A minibinder against a Streptomycetaceae STAS domain

A surface that mixes exposed leucine and methionine side chains with arginines and aspartates poses a double problem: a binder has to cover the greasy parts without stranding the neighbouring charges away from water or a partner. That is the situation at this largely helical site on a STAS domain-containing protein from Streptomycetaceae.

Target sequence: MGTGDTDLATGSAADAGVRIAVAAAFDGALVCTVEGDLDLDGARAVRPDLEAALDAAATDLCVDLSGVGFCDSSGLNLLLRLRTRAQARGVRLVLSSLPPQMRRLLDMTGADTVFAVLGSAAEFRAGGSGRRP

Starting binder, 83 residues: SLLDPYIKIVDKDLQEDEGQNNLILKVIDGEVRIYRHPKGYYLKNARLIREGNRYTAEVDAYDASDPDGEPLDRLRFVFEVDN

Co-folded model of the target and the binder:
Amino acid sequence: MGTGDTDLATGSAADAGVRIAVAAAFDGALVCTVEGDLDLDGARAVRPDLEAALDAAATDLCVDLSGVGFCDSSGLNLLLRLRTRAQARGVRLVLSSLPPQMRRLLDMTGADTVFAVLGSAAEFRAGGSGRRP
Amino acid sequence: SLLDPYIKIVDKDLQEDEGQNNLILKVIDGEVRIYRHPKGYYLKNARLIREGNRYTAEVDAYDASDPDGEPLDRLRFVFEVDN
Repeated sequence: MGTGDTDLATGSAADAGVRIAVAAAFDGALVCTVEGDLDLDGARAVRPDLEAALDAAATDLCVDLSGVGFCDSSGLNLLLRLRTRAQARGVRLVLSSLPPQMRRLLDMTGADTVFAVLGSAAEFRAGGSGRRP
Repeated sequence: SLLDPYIKIVDKDLQEDEGQNNLILKVIDGEVRIYRHPKGYYLKNARLIREGNRYTAEVDAYDASDPDGEPLDRLRFVFEVDN
């Protein structure tokens, strides 16, 4: 049984070449780090793990995208679906460390306007509840 | 679809679109046409791949100020069309 930094979801998403790792950030908040491509196969494979991470967060979920190499419309749809789920649960969804290709995709589609974005997961952790500067 | 506010994909002729989407693709006669290019970008070299009812449109994205230079990205849009 792992502690603090143990992955909560290491299963079927790894078969599609996508991995996620979930870690505590601050009280009620989690960081979910995604590595691999968010194309049709990757998005489909990782969706259950992302939704589980969101369901486990009491207040905030940061999705750290620093390890994403490519994202297409399937990946965008996954993030929009996750946003809808977060809103329904009253959880703040934040994206961090957007790779340039993803930033351009969001910019070209106009979807950049609907996501809260931070430069890094470290920035998210530093902004913890009650301790925000 | 969740993508519709951001990417509009149509399979038939429309009168001039009075609404505003950043990106509009048309699939006409088995080809992808870029109806509206995103601001600051120019898309070209569209290719359509069909697998049953699933379509994949691939296009090259260029900086609008340098459309003959090097592409910035190759974009992929996956969608289904009810035939």

No experiment enters this account; the structures and the effects on binding are all computational predictions. In the starting model, binder L2, L3, Y6 and I7 cover a patch that includes target L76, L80, T109 and V114. Binder P38, Y41, A61 and L75 gather around target M108. Along the binder's last strand, D73 forms a salt bridge with target R104 and R76 with target D72, while the backbone hydrogen-bonds to target S73. Each mutant is built on the baseline, the best design so far, and replaces it only by doing better.

1. Grafting L2E/Y6Q/A61L onto the baseline is predicted to loosen its grip. Binder L2 rests against target R81, Y6 covers target L80, T109, A111 and V114, and A61 meets target M108. The mutant cannot be placed reliably. Losing an aromatic cover or crowding the methionine could each be costly, but the mutations cannot be judged separately.

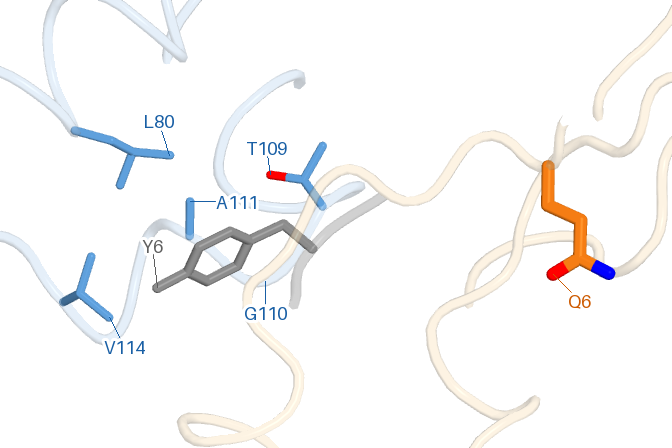
Y6Q overlaid on the earlier pose near target L80, T109, A111 and V114, with the old side chain gray, the new one orange and target residues blue. These views use one predicted model apiece and draw its polar contacts as dashes; the text counts only contacts that most of the models share.

2. The N22D mutant's affinity is estimated to be far lower than the baseline's. Binder N22, in a loop, lies against target T109, and with aspartate the pose becomes uncertain. The shape is nearly the same, so the likely trouble is gaining a charge or losing the amide's hydrogen-bond donor.

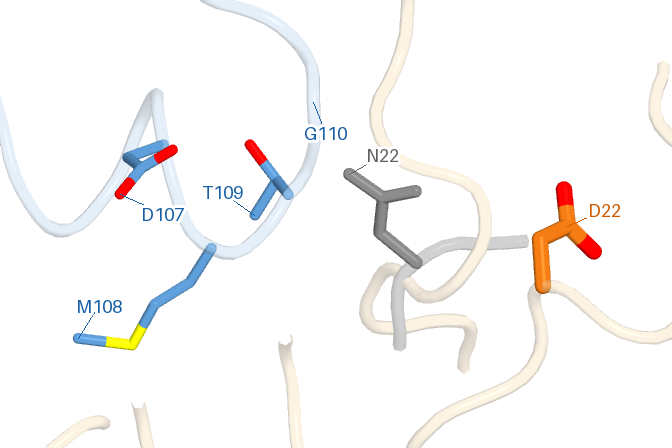
N22D overlaid on the earlier pose, beside target D107, M108, T109 and G110.

3. With L3S, the binder is expected to bind more loosely. Its loop leucine contacts target L76 and N77, whereas the serine mutant has no dependable pose. A small hydroxyl side chain is presumably a poor cover for the target's leucine.

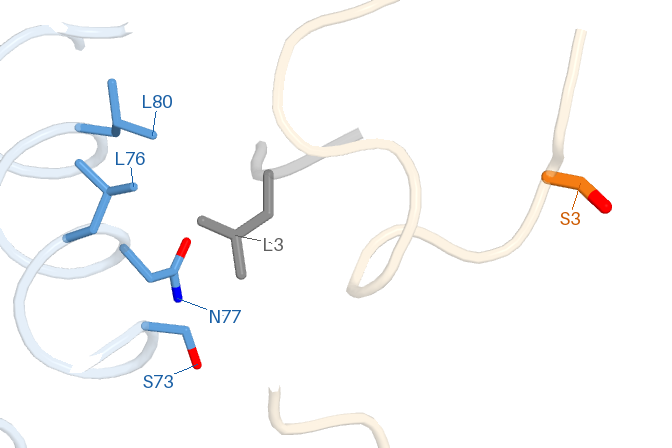
L3S overlaid on the earlier pose, near target L76, N77 and L80.

4. Predicted binding improves greatly after V78I, which becomes the baseline. Both residues, on the binder's last strand, make the same backbone hydrogen bond to target S73, and binder D73 now also reaches target Q101. The extra methyl group may seat the strand better, though the contacts hardly explain so large a gain.

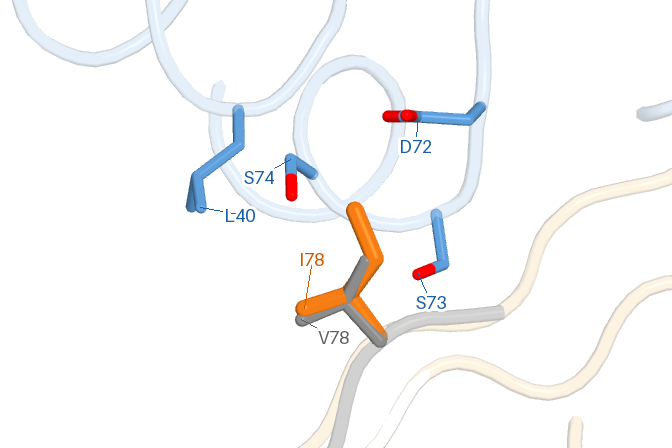
V78I with target L40, D72, S73 and S74.

5. Adding L3I/A61Q/F77Y is predicted to weaken the grip sharply. The original side chains contact target L76 and N77, M108, and S73, respectively, and no trustworthy pose survives their replacement. Altered branching, a larger polar group beside the methionine and an added hydroxyl are all possible culprits.

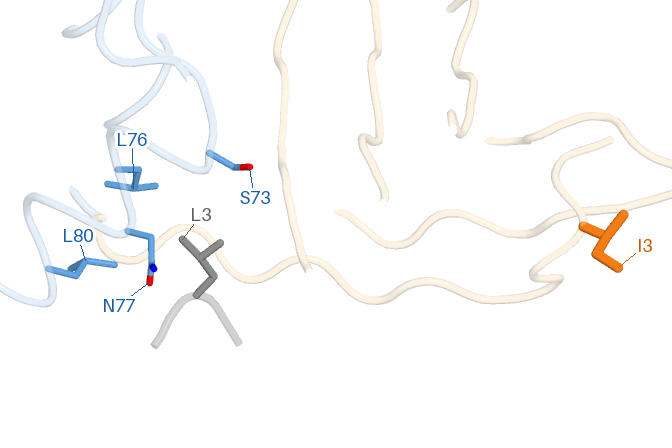
L3I overlaid on the earlier pose, near target S73, L76, N77 and L80.

6. For L43V, the estimated affinity falls far below the baseline's. Neither side chain at this binder strand position makes steady contact with the target, so the interface offers no direct explanation. The leucine may support the binder's own packing.

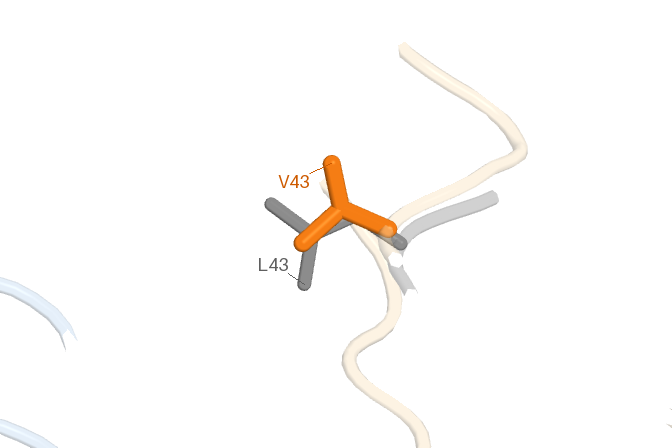
L43V, with no target residue close enough to draw.

7. L23Q gives a binder modelled to bind much more loosely. Binder L23, in a loop, only grazes target M108, yet glutamine leaves the pose unresolved. Its hydrophobic bulk may hold the loop in shape, which would matter more than the slight contact suggests.

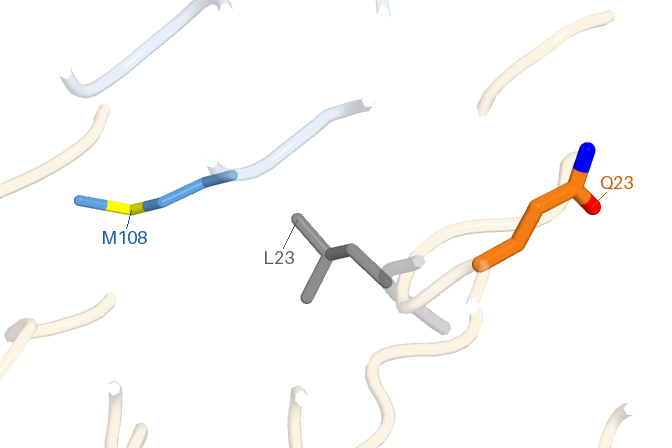
L23Q overlaid on the earlier pose, near target M108.

8. Computed binding improves after V10A/L14M/D17K, and all three are carried forward. None of these binder loop positions had a steady target contact. Now M14 lies over target G110, A111 and V114, and K17 against target T113, while A10 still makes none. The pose shifts: binder L2 leaves target L80 and R81, and L3 leaves target L76, which binder I9 takes over. Binder D11 and D13 also gain salt bridges to target R83. The gain plausibly comes from this newly engaged loop, but no single mutation can be credited.

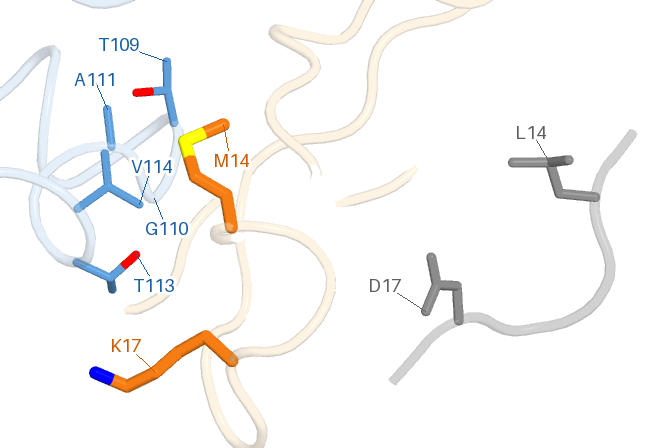
L14M and D17K, with the old binder laid onto the new pose, near target G110, A111, T113 and V114.

9. Introducing N22T is predicted to loosen the grip considerably. Where asparagine lies against target T109, threonine merely brushes target M108. Binder L23 loses its backbone hydrogen bond to target M108, I9 leaves target L76, and D11 loses its bridge to target R83. Since both a charged and a neutral replacement fare badly, the asparagine amide itself probably helps organize this loop.

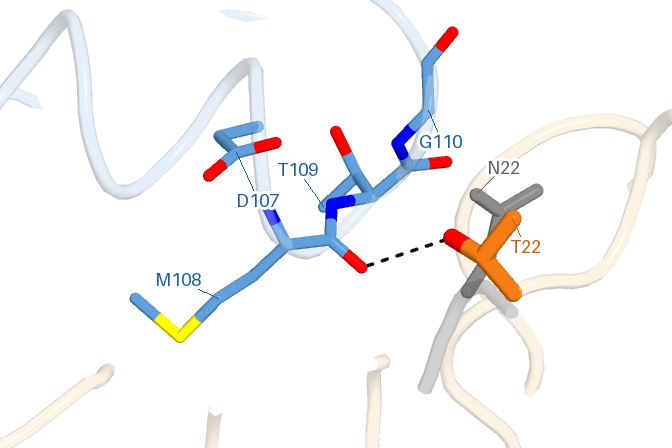
N22T with target D107, M108, T109 and G110.

10. L43V, now on the shifted pose, again has an estimated affinity far below the baseline's. Binder L43 has a marginal contact with target M108 that valine lacks, and binder L23 also loses its packing against that methionine. This fits a supporting role, with L43 keeping neighbouring side chains in position.

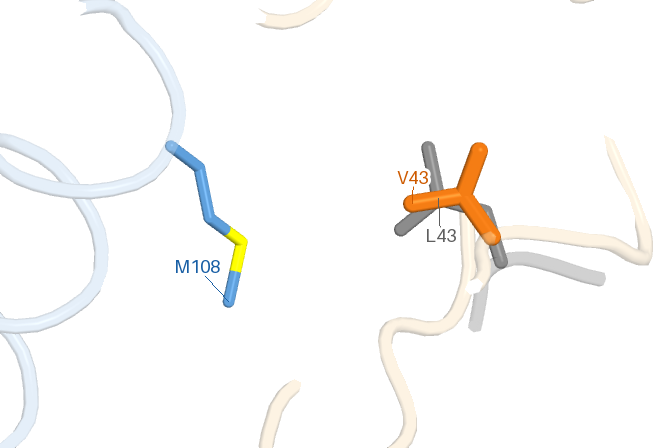
L43V near target M108.

11. With L75V, the binder is expected to hold the target much more loosely. Valine on the last strand still touches target M108, as leucine does, but the pose moves, separating binder L23 from target M108 and binder F77 from target T109. The shorter, beta-branched side chain seems to keep its own contact at the expense of the surrounding fit.

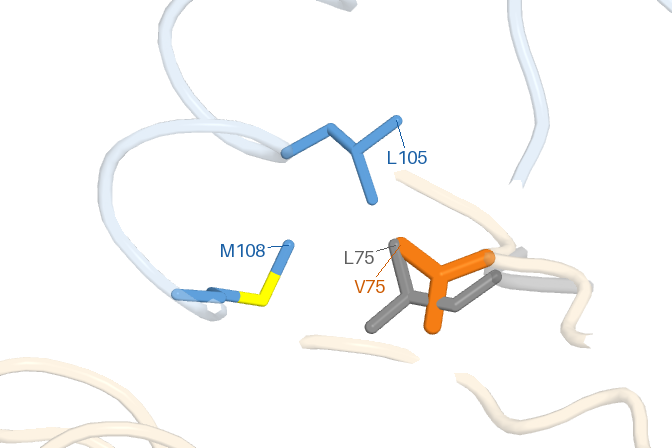
L75V with target L105 and M108.

12. Predicted binding deteriorates badly after I78V, the return to the starting residue. The backbone hydrogen bond to target S73 persists, and valine even adds a contact with target L40. Isoleucine is thus favored in both backgrounds, for reasons the contacts do not reveal.

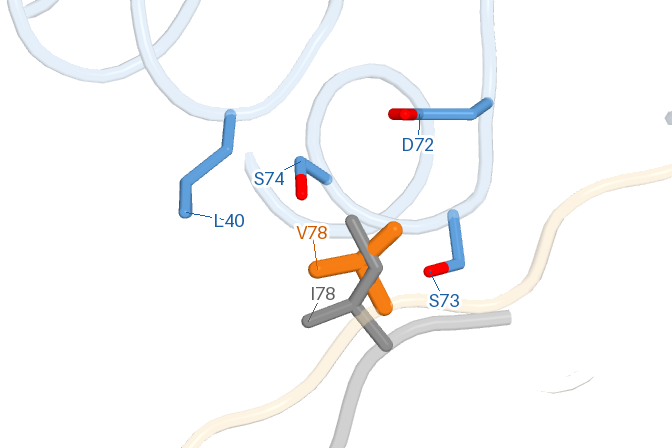
I78V with target L40, D72, S73 and S74.

13. Placing E51K on the baseline leaves its predicted grip about the same, and the mutation is not kept. Neither residue at this binder strand position engages the target steadily, which is probably why a full charge reversal is tolerated.

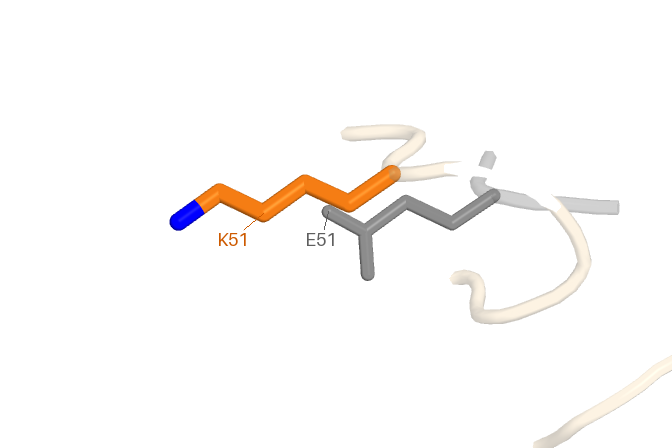
E51K, with no target residue close enough to draw.

14. The L23Q mutant of the current baseline is estimated to have far lower affinity. Binder L23 now both nestles against target M108 and forms a backbone-to-backbone hydrogen bond with it. Glutamine could in principle keep that bond, yet the pose is again indeterminate, suggesting that the nonpolar side chain is needed to position the loop.

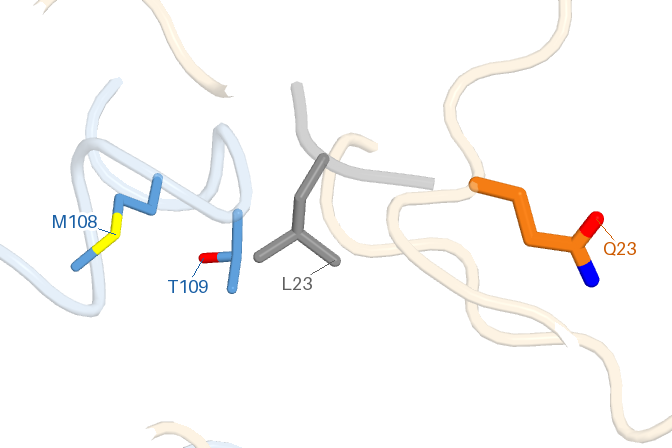
L23Q overlaid on the earlier pose, near target M108 and T109.

15. D11L is modelled to bind much more loosely. Binder D11 touches target L80 and forms a salt bridge with target R83; the leucine mutant has no credible pose. Leucine might suit the target's L80, but it cannot pair with the arginine, which appears to matter more.

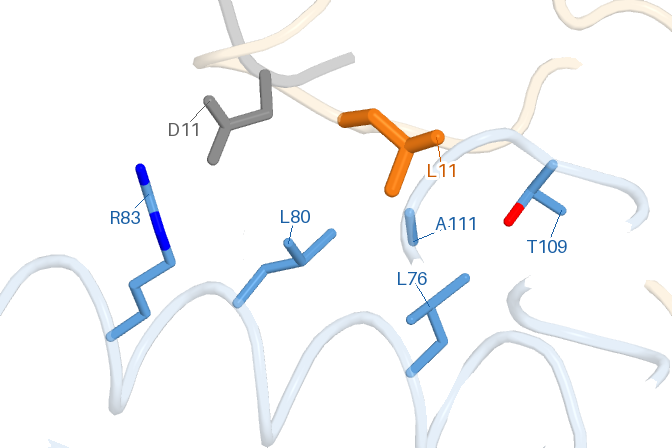
D11L with target L76, L80, R83, T109 and A111.

16. Computed binding improves after P5K, which joins the baseline. Neither residue, in the binder's first strand, has a steady target contact, although binder N22 gains one with target G110. Removing proline frees the backbone and restores its NH, so the benefit may be conformational and indirect.

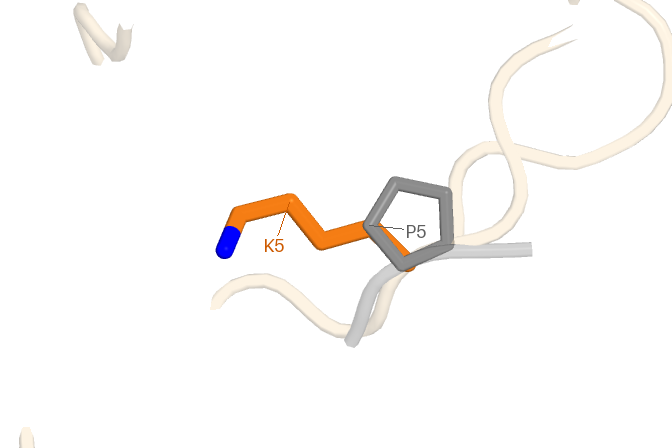
P5K, with no target residue close enough to draw.

17. Grafting on Q15F is predicted to weaken the grip. Binder Q15 makes a backbone hydrogen bond to target T113, whereas phenylalanine settles against target L80, G110 and A111. Meanwhile binder D11 loses its bridge to target R83, and D13 loses its packing against that arginine and its hydrogen bond to target Q87. The ring finds hydrophobic surface, but apparently at the cost of a more valuable polar network.

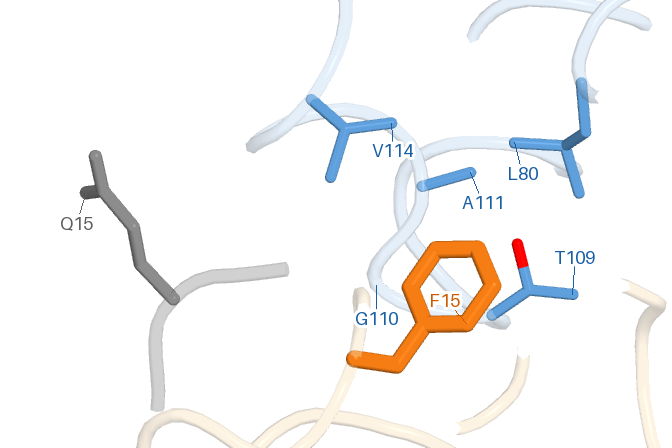
Q15F, with the old binder laid onto the new pose, near target L80, G110, A111 and V114.

18. The affinity estimated for D11S is far below the baseline's. The binder's aspartate bridges to target R83, and with serine the complex cannot be modelled with confidence. A small polar residue fails as the hydrophobic one does, pointing to the carboxylate as the essential feature.

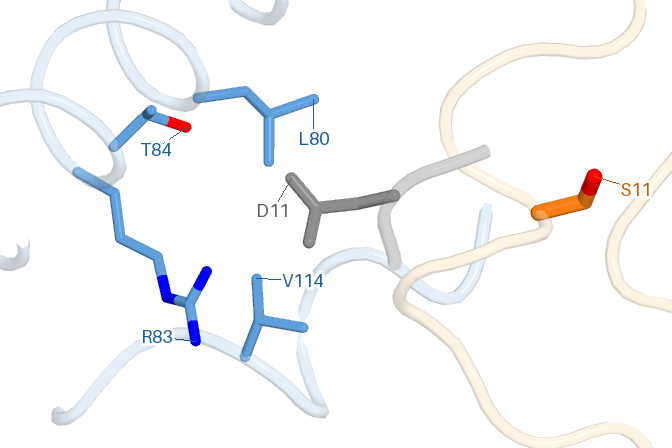
D11S overlaid on the earlier pose, near target L80, R83, T84 and V114.

19. With Q20L/D73H/E80K, the binder is expected to bind far more loosely, and its pose is uncertain. In the baseline, binder Q20 skims target D107, D73 forms a salt bridge with target R104, and E80 lightly meets target R44. Losing that bridge and putting lysine near an arginine both look unfavorable, but neither is tested alone.

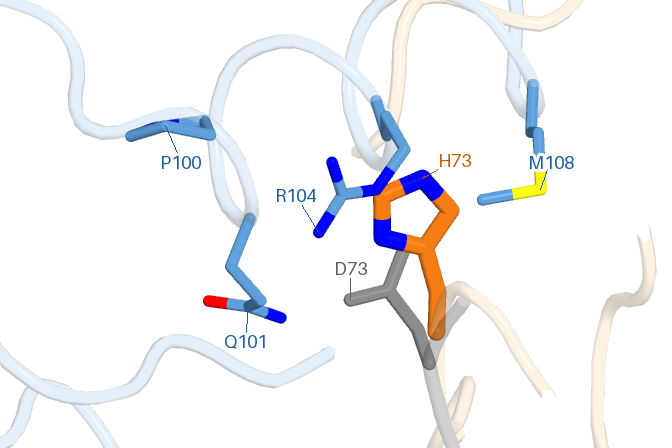
D73H overlaid on the earlier pose, near target Q101, R104 and M108.

The best design overall is the one from mutant 16, carrying P5K/V10A/L14M/D17K/V78I. It is predicted to bind far better than the starting binder, with a confidently modelled interface.

Final sequence: SLLDKYIKIADKDMQEKEGQNNLILKVIDGEVRIYRHPKGYYLKNARLIREGNRYTAEVDAYDASDPDGEPLDRLRFIFEVDN

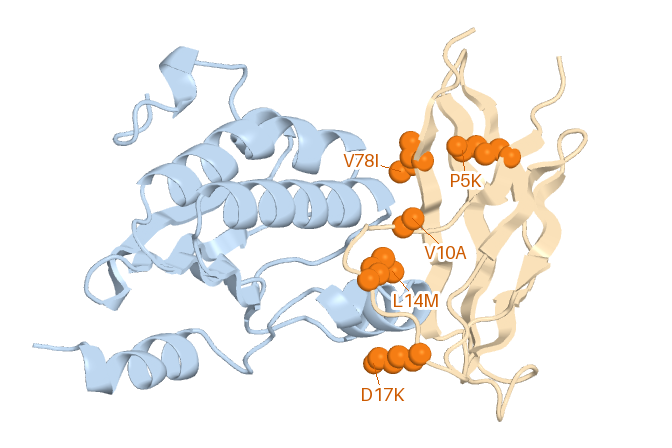
The whole final complex, with the target pale blue, the binder pale orange and side chains that differ from the start as orange spheres.

The predictions favor a binder that encloses target M108 in nonpolar side chains and answers the surrounding charges. Binder L23, P38, Y41, A61 and L75 form that enclosure, with L43 apparently supporting it. Leucine is preferred at 23, 43 and 75, and asparagine at 22, against target T109 and G110. Binder I9 and M14 cover the adjoining surface at target L76, A111 and V114.

Around this center, the models favor a carboxylate at binder position 11 facing target R83, joined by binder D13, and glutamine over phenylalanine at 15. The last strand keeps binder D73 paired with target R104 and binder R76 with target D72, though neither pair is tested in isolation. It also hydrogen-bonds through its backbone to target S73, and does better with isoleucine than valine at 78.

The predictions argue against shortening the leucines around the methionine, making binder position 23 polar, replacing binder N22 or D11, and buying hydrophobic contact at the expense of the polar network at target R83.